# Nanobody substitutions against a Bacteroidota S23 ribosomal protein

The target, an S23 ribosomal protein from Bacteroidota (possibly one domain of it): MVEKTKFKFEKLRIWQDAMNLGEQINLIADDFPKKEAYNLSSQICRAADSVALNISEGSIVQSKPEFRKFLGYSVRSLAEVVTCLYKASNRAYISDKEFEKLYDCCFKLMNMIIAFRNKI

The starting nanobody (VHH): EVQLVESGGGLVQPGGSLTLSCAASGFTIRRFRMAWYRQAPGKKRELVAGIGLLDTTDYMDSVKGRFTISRDNAKNSVYLQMNSLRAEDTAVYYCAARRGSYGGPEQYWGQGTLVTVSS

Predicted structure:
Amino acid sequence: MVEKTKFKFEKLRIWQDAMNLGEQINLIADDFPKKEAYNLSSQICRAADSVALNISEGSIVQSKPEFRKFLGYSVRSLAEVVTCLYKASNRAYISDKEFEKLYDCCFKLMNMIIAFRNKI
Amino acid sequence: EVQLVESGGGLVQPGGSLTLSCAASGFTIRRFRMAWYRQAPGKKRELVAGIGLLDTTDYMDSVKGRFTISRDNAKNSVYLQMNSLRAEDTAVYYCAARRGSYGGPEQYWGQGTLVTVSS
Repeated sequence: MVEKTKFKFEKLRIWQDAMNLGEQINLIADDFPKKEAYNLSSQICRAADSVALNISEGSIVQSKPEFRKFLGYSVRSLAEVVTCLYKASNRAYISDKEFEKLYDCCFKLMNMIIAFRNKI
Repeated sequence: EVQLVESGGGLVQPGGSLTLSCAASGFTIRRFRMAWYRQAPGKKRELVAGIGLLDTTDYMDSVKGRFTISRDNAKNSVYLQMNSLRAEDTAVYYCAARRGSYGGPEQYWGQGTLVTVSS
């Protein structure tokens, strides 16, 4: 990837942070027990990746009301990620420090998406 | 053909500093939880410091504030910066790696590097 900023959404902090969240969740979920491969691992990865995907998809449409709608989908996906993090913690798949880091990451990102959505 | 190779051990005076290095080959440390253990003569091997998948760190109480674990995924290496060394830090230091459930047994071990803190 030689030129990374041709699409406007690439410059959005919310998109950059959502991409990073997706990679962090993928790293953690890959380490869950095999019985979770088509359950919790799949659920949390799909939800985490959807955050950035919805931001980028909404950014490309030429309609502010439609963009706001896709940002709402991103917020919903974050709630799903948080719920899956609690499940992972309850099942002892991640440490308390790993949970706290990801939980804080999700909370900050949700607030940033909501603030961004309110300004457009 | 997994290997963990420690280096940087040696003789140092109390209050001194050392940096231990652990070079990994045969696997990529990015997806592993990495740790440093130590074992003094006649004592059980004990966890000194750990670094998680998201670079979260944990330390045994007696080394908090003096030791710093870090990793460099590009160099496939893990480090332990040891400051304010004390005689009780004298031990063979081992690098270890694990995947799987948090708190599970270490899967790979290095050969160890000797650290001697002595006048």

The site is mostly helical, spanning target residues Gln24 to Pro33 and Ala92 to Leu102, and all three binder CDR loops reach it. Numbering is sequential along each chain and follows no antibody scheme. All structures and outcomes here are computed predictions, with no measured affinities behind them.

Each round applies substitutions to the incumbent, the best binder so far.

## Round 1: Arg33Gln and Arg99Val

Binder Arg33 in CDR1 forms salt bridges with target Asp31 and Glu98, and Arg99 in CDR3 with target Asp30 and Asp31. Replacing both renders the binder far less sticky in the prediction. No reliable pose emerges. Neutral side chains probably cannot complement this acidic patch, though the two effects are not separated.

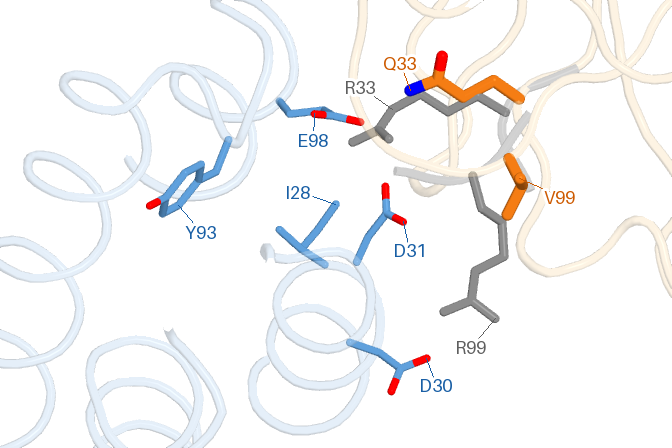
Arg33Gln and Arg99Val near target Asp30, Asp31 and Glu98, with old side chains gray, new ones orange and target residues blue. Only one of the repeated predictions is pictured each time, with dashes for its possible hydrogen bonds; the description keeps to bonds found in a majority of the models.

## Round 2: Arg31Val, Arg33Glu and Tyr102Gly

Besides Arg33, this changes CDR1's Arg31, which lies against target Leu27 and pairs with Asp30, and CDR3's Tyr102, which grazes target Ala92 and Tyr93. Compared with the incumbent, the trio produces far looser predicted binding. The model cannot place it confidently. Removing two positive charges and adding a negative one plausibly turns attraction into repulsion.

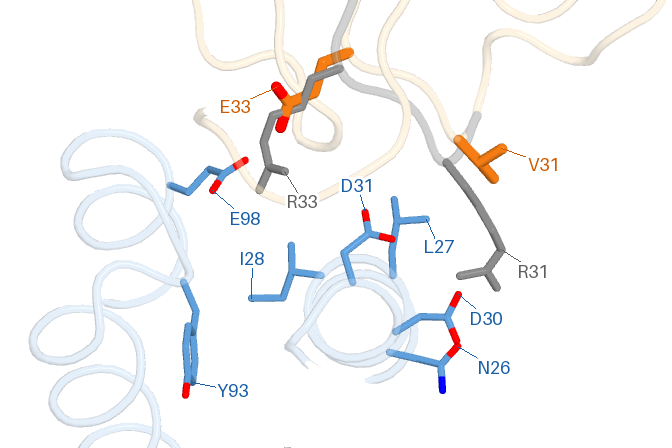
Arg33Glu and Arg31Val near target Leu27, Asp30, Asp31 and Glu98.

## Round 3: Thr28Ser

Binder Thr28 in CDR1 has no consistent contact with the target. The substitution seems to do essentially nothing to predicted binding, so the incumbent stays. Serine makes no lasting contact either, which likely explains why the missing methyl group matters little.

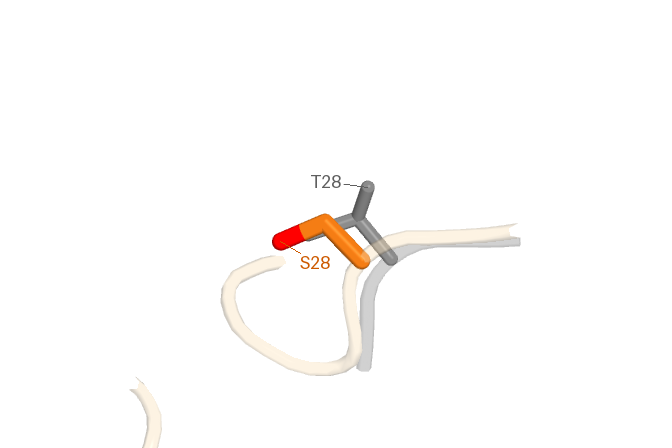
Thr28Ser, with no target residue close enough to draw.

## Round 4: Leu54Tyr

Binder Leu54 in CDR2 nestles among target Gln24, Ile28, Lys101 and Leu102, and its backbone hydrogen-bonds to that lysine. The computed verdict on Leu54Tyr is greatly reduced binding. There is no trustworthy pose to inspect, but a long, rigid ring with a hydroxyl may not fit this largely nonpolar spot.

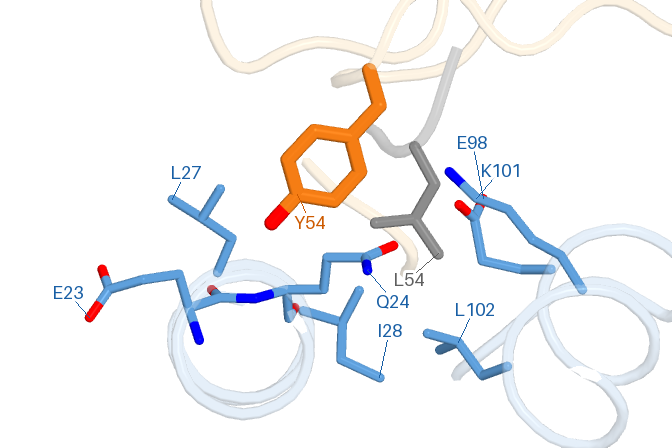
Leu54Tyr among target Gln24, Ile28, Lys101 and Leu102.

## Round 5: Leu53Met and Arg99Tyr

Binder Leu53 in CDR2 rests on target Leu27, Ile28 and Asp31, while binder Arg99 bridges target Asp30 and Asp31. Predicted binding by this variant trails the incumbent's by a wide margin, and its placement is uncertain. Tyrosine cannot supply arginine's charge, and flexible methionine may fit less snugly than leucine. Either could be responsible.

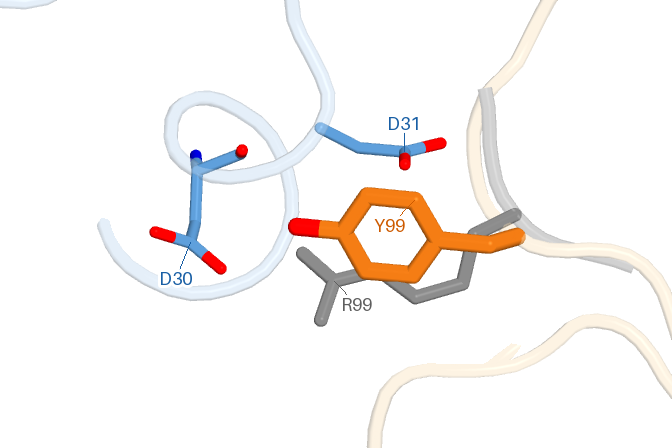
Arg99Tyr laid onto the earlier design's pose, beside target Asp30 and Asp31.

## Round 6: Leu54Tyr and Thr57His

Leu54Tyr returns with a change at CDR2's Thr57, whose backbone hydrogen-bonds to target Lys97. Together they leave the modelled binder much less sticky, without a dependable pose. Leu54Tyr has a large effect by itself, so this says little about histidine except that it offers no rescue.

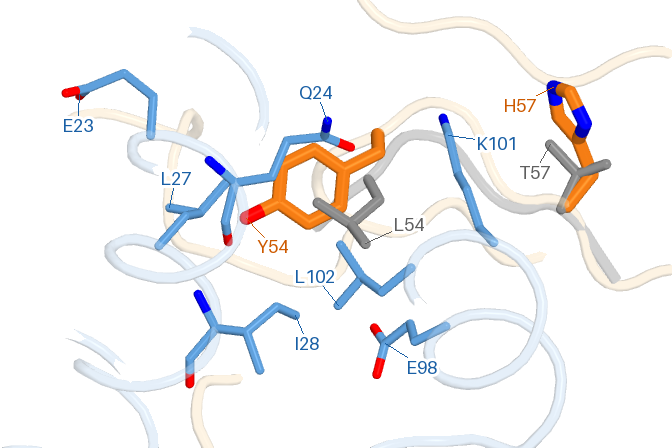
Leu54Tyr and Thr57His laid onto the earlier design's pose, with target Gln24, Ile28, Lys101 and Leu102.

## Round 7: Arg33Ser, Gly52Ile and Tyr102Lys

Binder Arg33 pairs with target Asp31 and Glu98, CDR2's Gly52 skims that same glutamate, and binder Tyr102 brushes target Ala92 and Tyr93. Against the incumbent, these substitutions give much looser computed binding. No clear binding mode appears. Lost salt bridges are one likely cause, and isoleucine may also crowd a position that had no side chain.

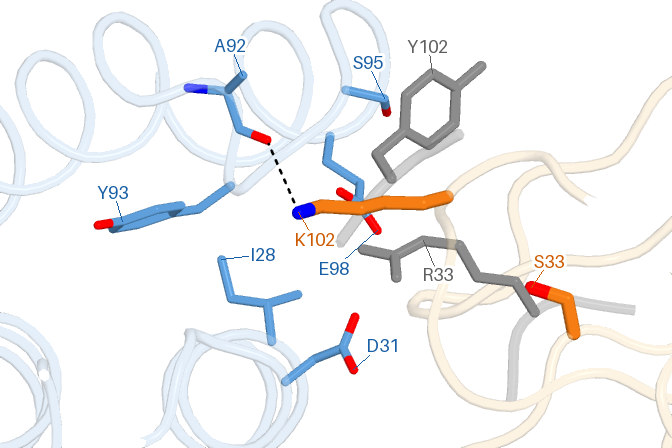
Tyr102Lys and Arg33Ser near target Asp31, Ala92, Tyr93 and Glu98.

## Round 8: Asp58Glu, Arg98Trp and Glu106Ile

Binder Asp58 in CDR2 leans on target Lys97 and forms a salt bridge with it. CDR3's Arg98 and Glu106 have no regular target partners. The combination appears to make little difference to predicted binding and is not kept.

None of the new side chains holds a target contact. Binder Arg33 loses its salt bridge to target Asp31, and binder Gly100 its backbone hydrogen bond to that residue. Meanwhile, binder Arg99 settles against target Asp31 and binder Tyr102 against target Ile94. The new packing may offset the losses, and the Lys97 salt bridge looks dispensable in this setting.

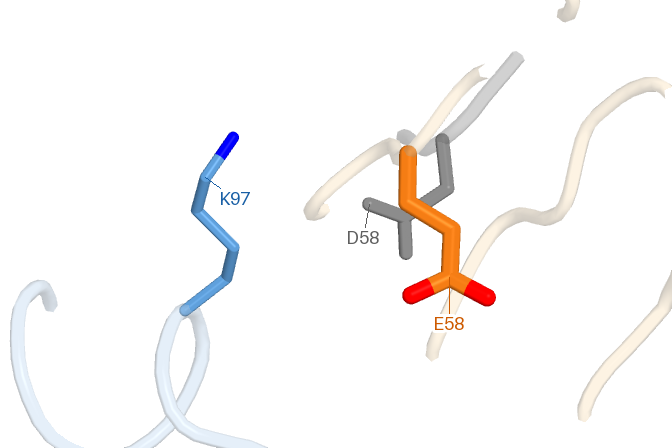
Asp58Glu beside target Lys97.

## Round 9: Leu54Val and Arg99Phe

This alters the binder leucine beside target Ile28 and Leu102, and the arginine paired with target Asp30 and Asp31. The verdict is sharply reduced predicted binding, with no convincing pose. Valine may be too short for leucine's place and phenylalanine has no charge, but their shares of the loss are unknown.

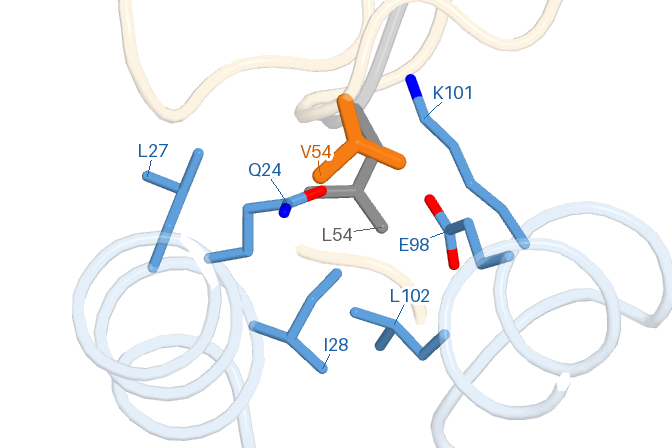
Leu54Val laid onto the earlier design's pose, among target Gln24, Ile28, Lys101 and Leu102.

## Round 10: Arg33Tyr, Gly52Asn and Leu54Phe

Binder Arg33 and Gly52 both reach target Glu98, and binder Leu54 sits against target Ile28 and Leu102 nearby. Modelled binding falls far behind the incumbent's. The pose is too uncertain to read contacts from. Lost charge and an oversized ring at position 54 are both plausible causes, and asparagine's effect cannot be singled out.

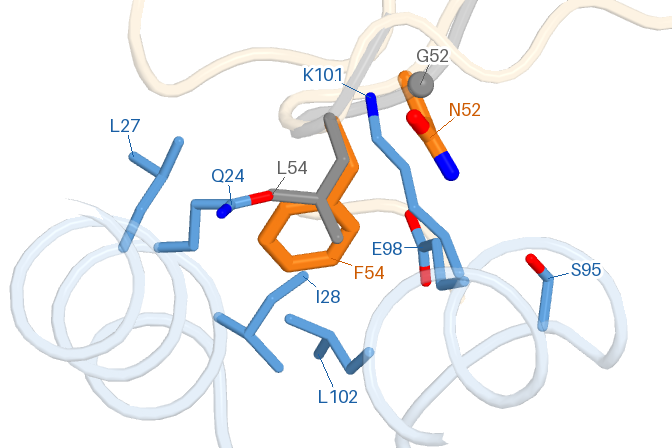
Leu54Phe and Gly52Asn laid onto the earlier design's pose, near target Ile28, Glu98, Lys101 and Leu102.

## Round 11: Leu53Phe and Gly100Ala

Binder Leu53 covers target Leu27, Ile28 and Asp31, and the backbone of CDR3's Gly100 hydrogen-bonds to that aspartate. The pair is predicted to render the binder far less sticky, and no pose is well supported. Both add bulk near target Asp31, so crowding is possible. Alanine could also disfavor a backbone shape that glycine allows.

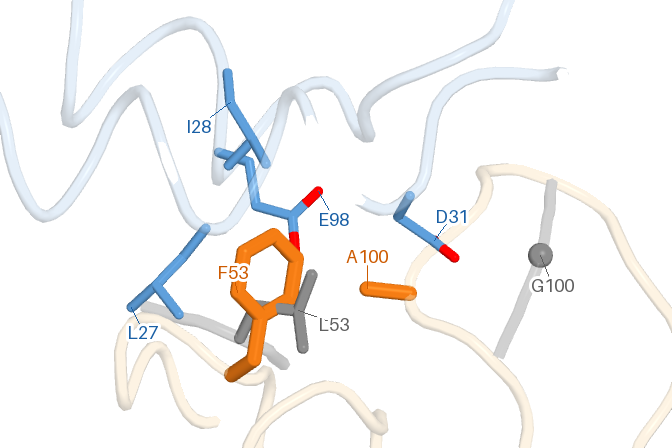
Leu53Phe and Gly100Ala near target Leu27, Ile28, Asp31 and Glu98.

## Round 12: Leu54Ser

Only the binder leucine among target Gln24, Ile28, Lys101 and Leu102 changes here. Relative to the incumbent, Leu54Ser produces far looser predicted binding and no secure pose. Small, polar serine probably gives up the hydrophobic packing. Since larger tyrosine also fares badly alone, the position seems to need both nonpolar character and a particular size.

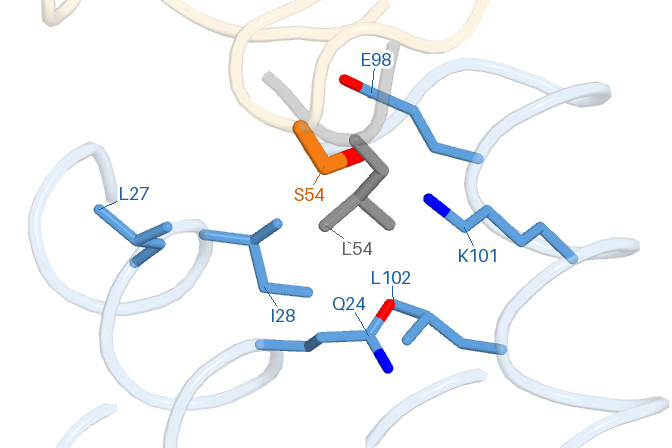
Leu54Ser among target Gln24, Ile28, Lys101 and Leu102.

## Round 13: Tyr102Arg and Gly104Asp

In CDR3, Tyr102 lightly touches target Ala92 and Tyr93, while Gly104 has no stable contact. The change seems to help predicted binding, and this variant becomes the incumbent.

Binder Arg102 just reaches target Ala92, Ser95 and Asp96, and binder Asp104 finds no lasting partner. Binder Arg99 gains a hydrogen bond to the backbone of target Asp30. A positive charge near target Asp96, or a shift in the loop, might explain the gain, but neither substitution can be credited alone.

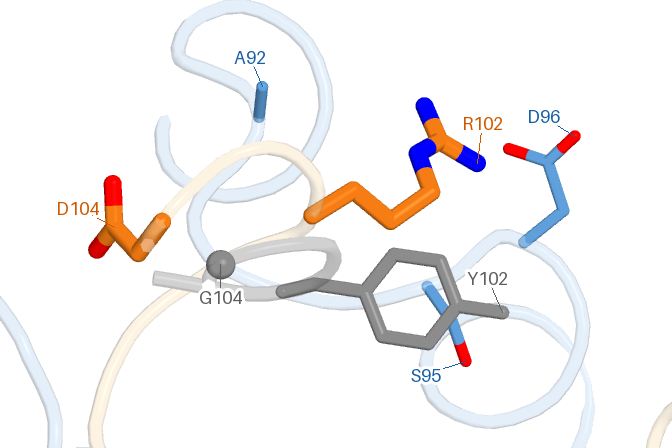
Tyr102Arg and Gly104Asp, with target Ala92, Ser95 and Asp96.

## Round 14: Ser101Met

Binder Ser101 in CDR3 hydrogen-bonds to the backbone of target Ala92. The computed verdict on Ser101Met is improved binding, and it is carried forward.

Methionine trades that bond for packing against target Tyr93. Binder Leu54 also gains contact with target Glu98, and binder Arg99 now lies against target Asp30. Covering the aromatic side chain with a nonpolar one is apparently worth more than the hydrogen bond, which water could readily replace.

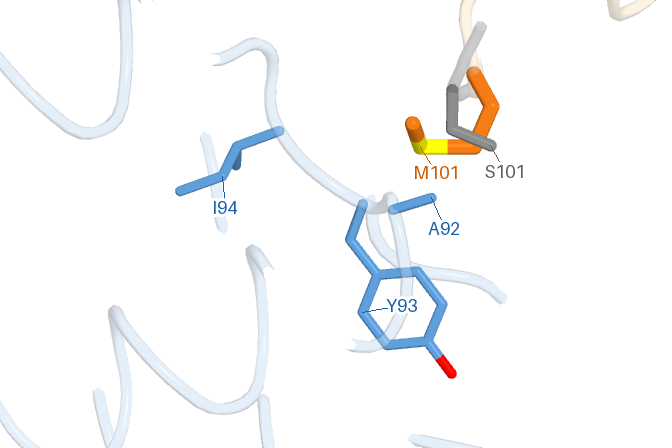
Ser101Met beside target Ala92, Tyr93 and Ile94.

## Round 15: Met101Leu, Arg102Ser and Pro105Gly

In the incumbent's CDR3, Met101 rests on target Tyr93, while neither Arg102 nor Pro105 keeps a consistent target contact. Predicted binding by this variant surpasses the incumbent's, so all three substitutions are kept.

Binder Leu101 lies across target Tyr93, Ile94 and Ser95, and binder Ser102 grazes target Ala92. Branched leucine may match this loop better, and glycine may let CDR3 settle, though their effects are not isolated. The gain evidently does not require a positive charge at binder position 102.

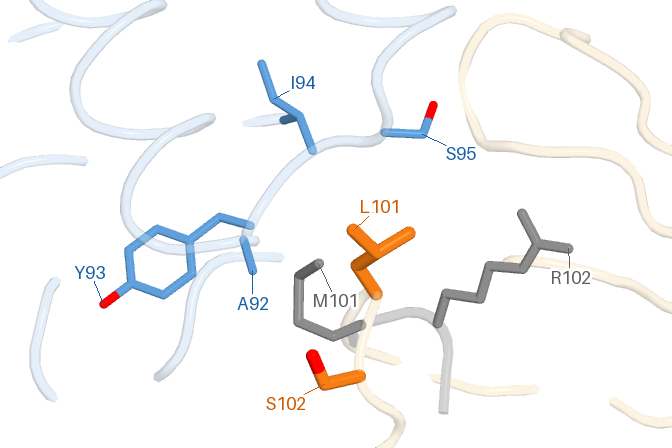
Met101Leu and Arg102Ser beside target Ala92, Tyr93, Ile94 and Ser95.

## Round 16: Ser102Phe

Binder Ser102 makes only glancing contact with target Ala92. Ser102Phe leaves the modelled binder about as sticky as before, and the incumbent stands. Phenylalanine also merely brushes that alanine, suggesting the ring finds little surface to cover.

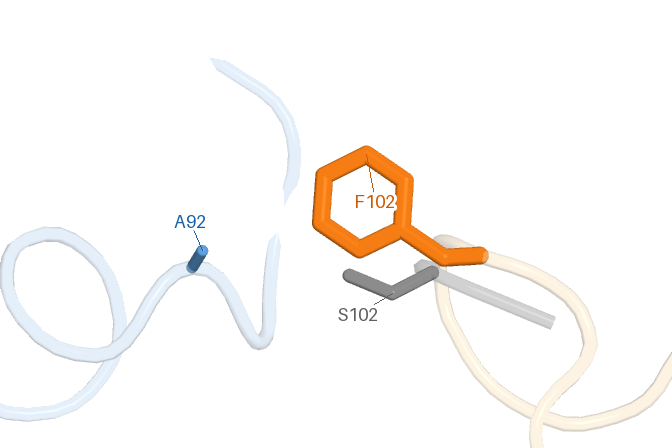
Ser102Phe beside target Ala92.

## The resulting design

The best design overall comes from round 15: EVQLVESGGGLVQPGGSLTLSCAASGFTIRRFRMAWYRQAPGKKRELVAGIGLLDTTDYMDSVKGRFTISRDNAKNSVYLQMNSLRAEDTAVYYCAARRGLSGDGEQYWGQGTLVTVSS

It differs from the start by Ser101Leu, Tyr102Ser, Gly104Asp and Pro105Gly, all in CDR3. Its predicted binding is far better than the start's, and its interface is modelled with confidence.

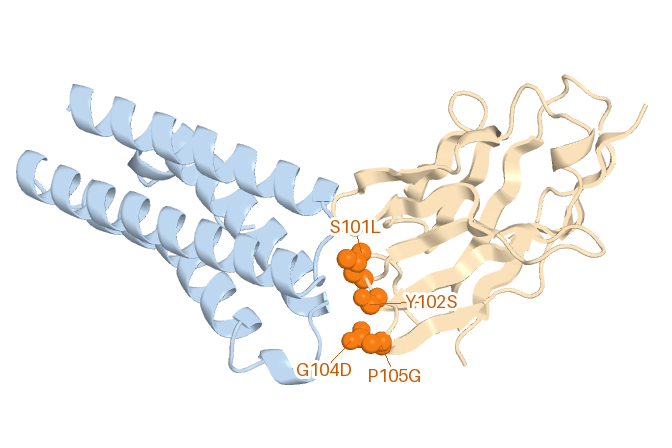
The whole final complex, with the target pale blue, the binder pale orange and side chains that differ from the start as orange spheres.

## What this target wants from a binder

The predictions favor positive charge facing target Asp30, Asp31 and Glu98, supplied by binder Arg31, Arg33 and Arg99. Every variant replacing any of these fares far worse, although none changes just one residue.

They also favor leucine-sized nonpolar side chains at binder positions 53 and 54, against the target helices around Ile28. The evidence is firmest at 54, where tyrosine and serine are each very costly alone. At binder position 101, they favor a nonpolar side chain against target Tyr93: methionine improves on serine, and the best design carries leucine.

Binder Thr56, Thr57 and Asp58 contact target Lys97, although that salt bridge appears negotiable. Binder position 28 tolerates serine, and position 102 accepts serine or phenylalanine about equally.

On these predictions, avoid neutralizing or reversing the three arginines' charge, avoid resizing binder Leu54, and be wary of extra bulk at binder Gly52, Leu53 and Gly100.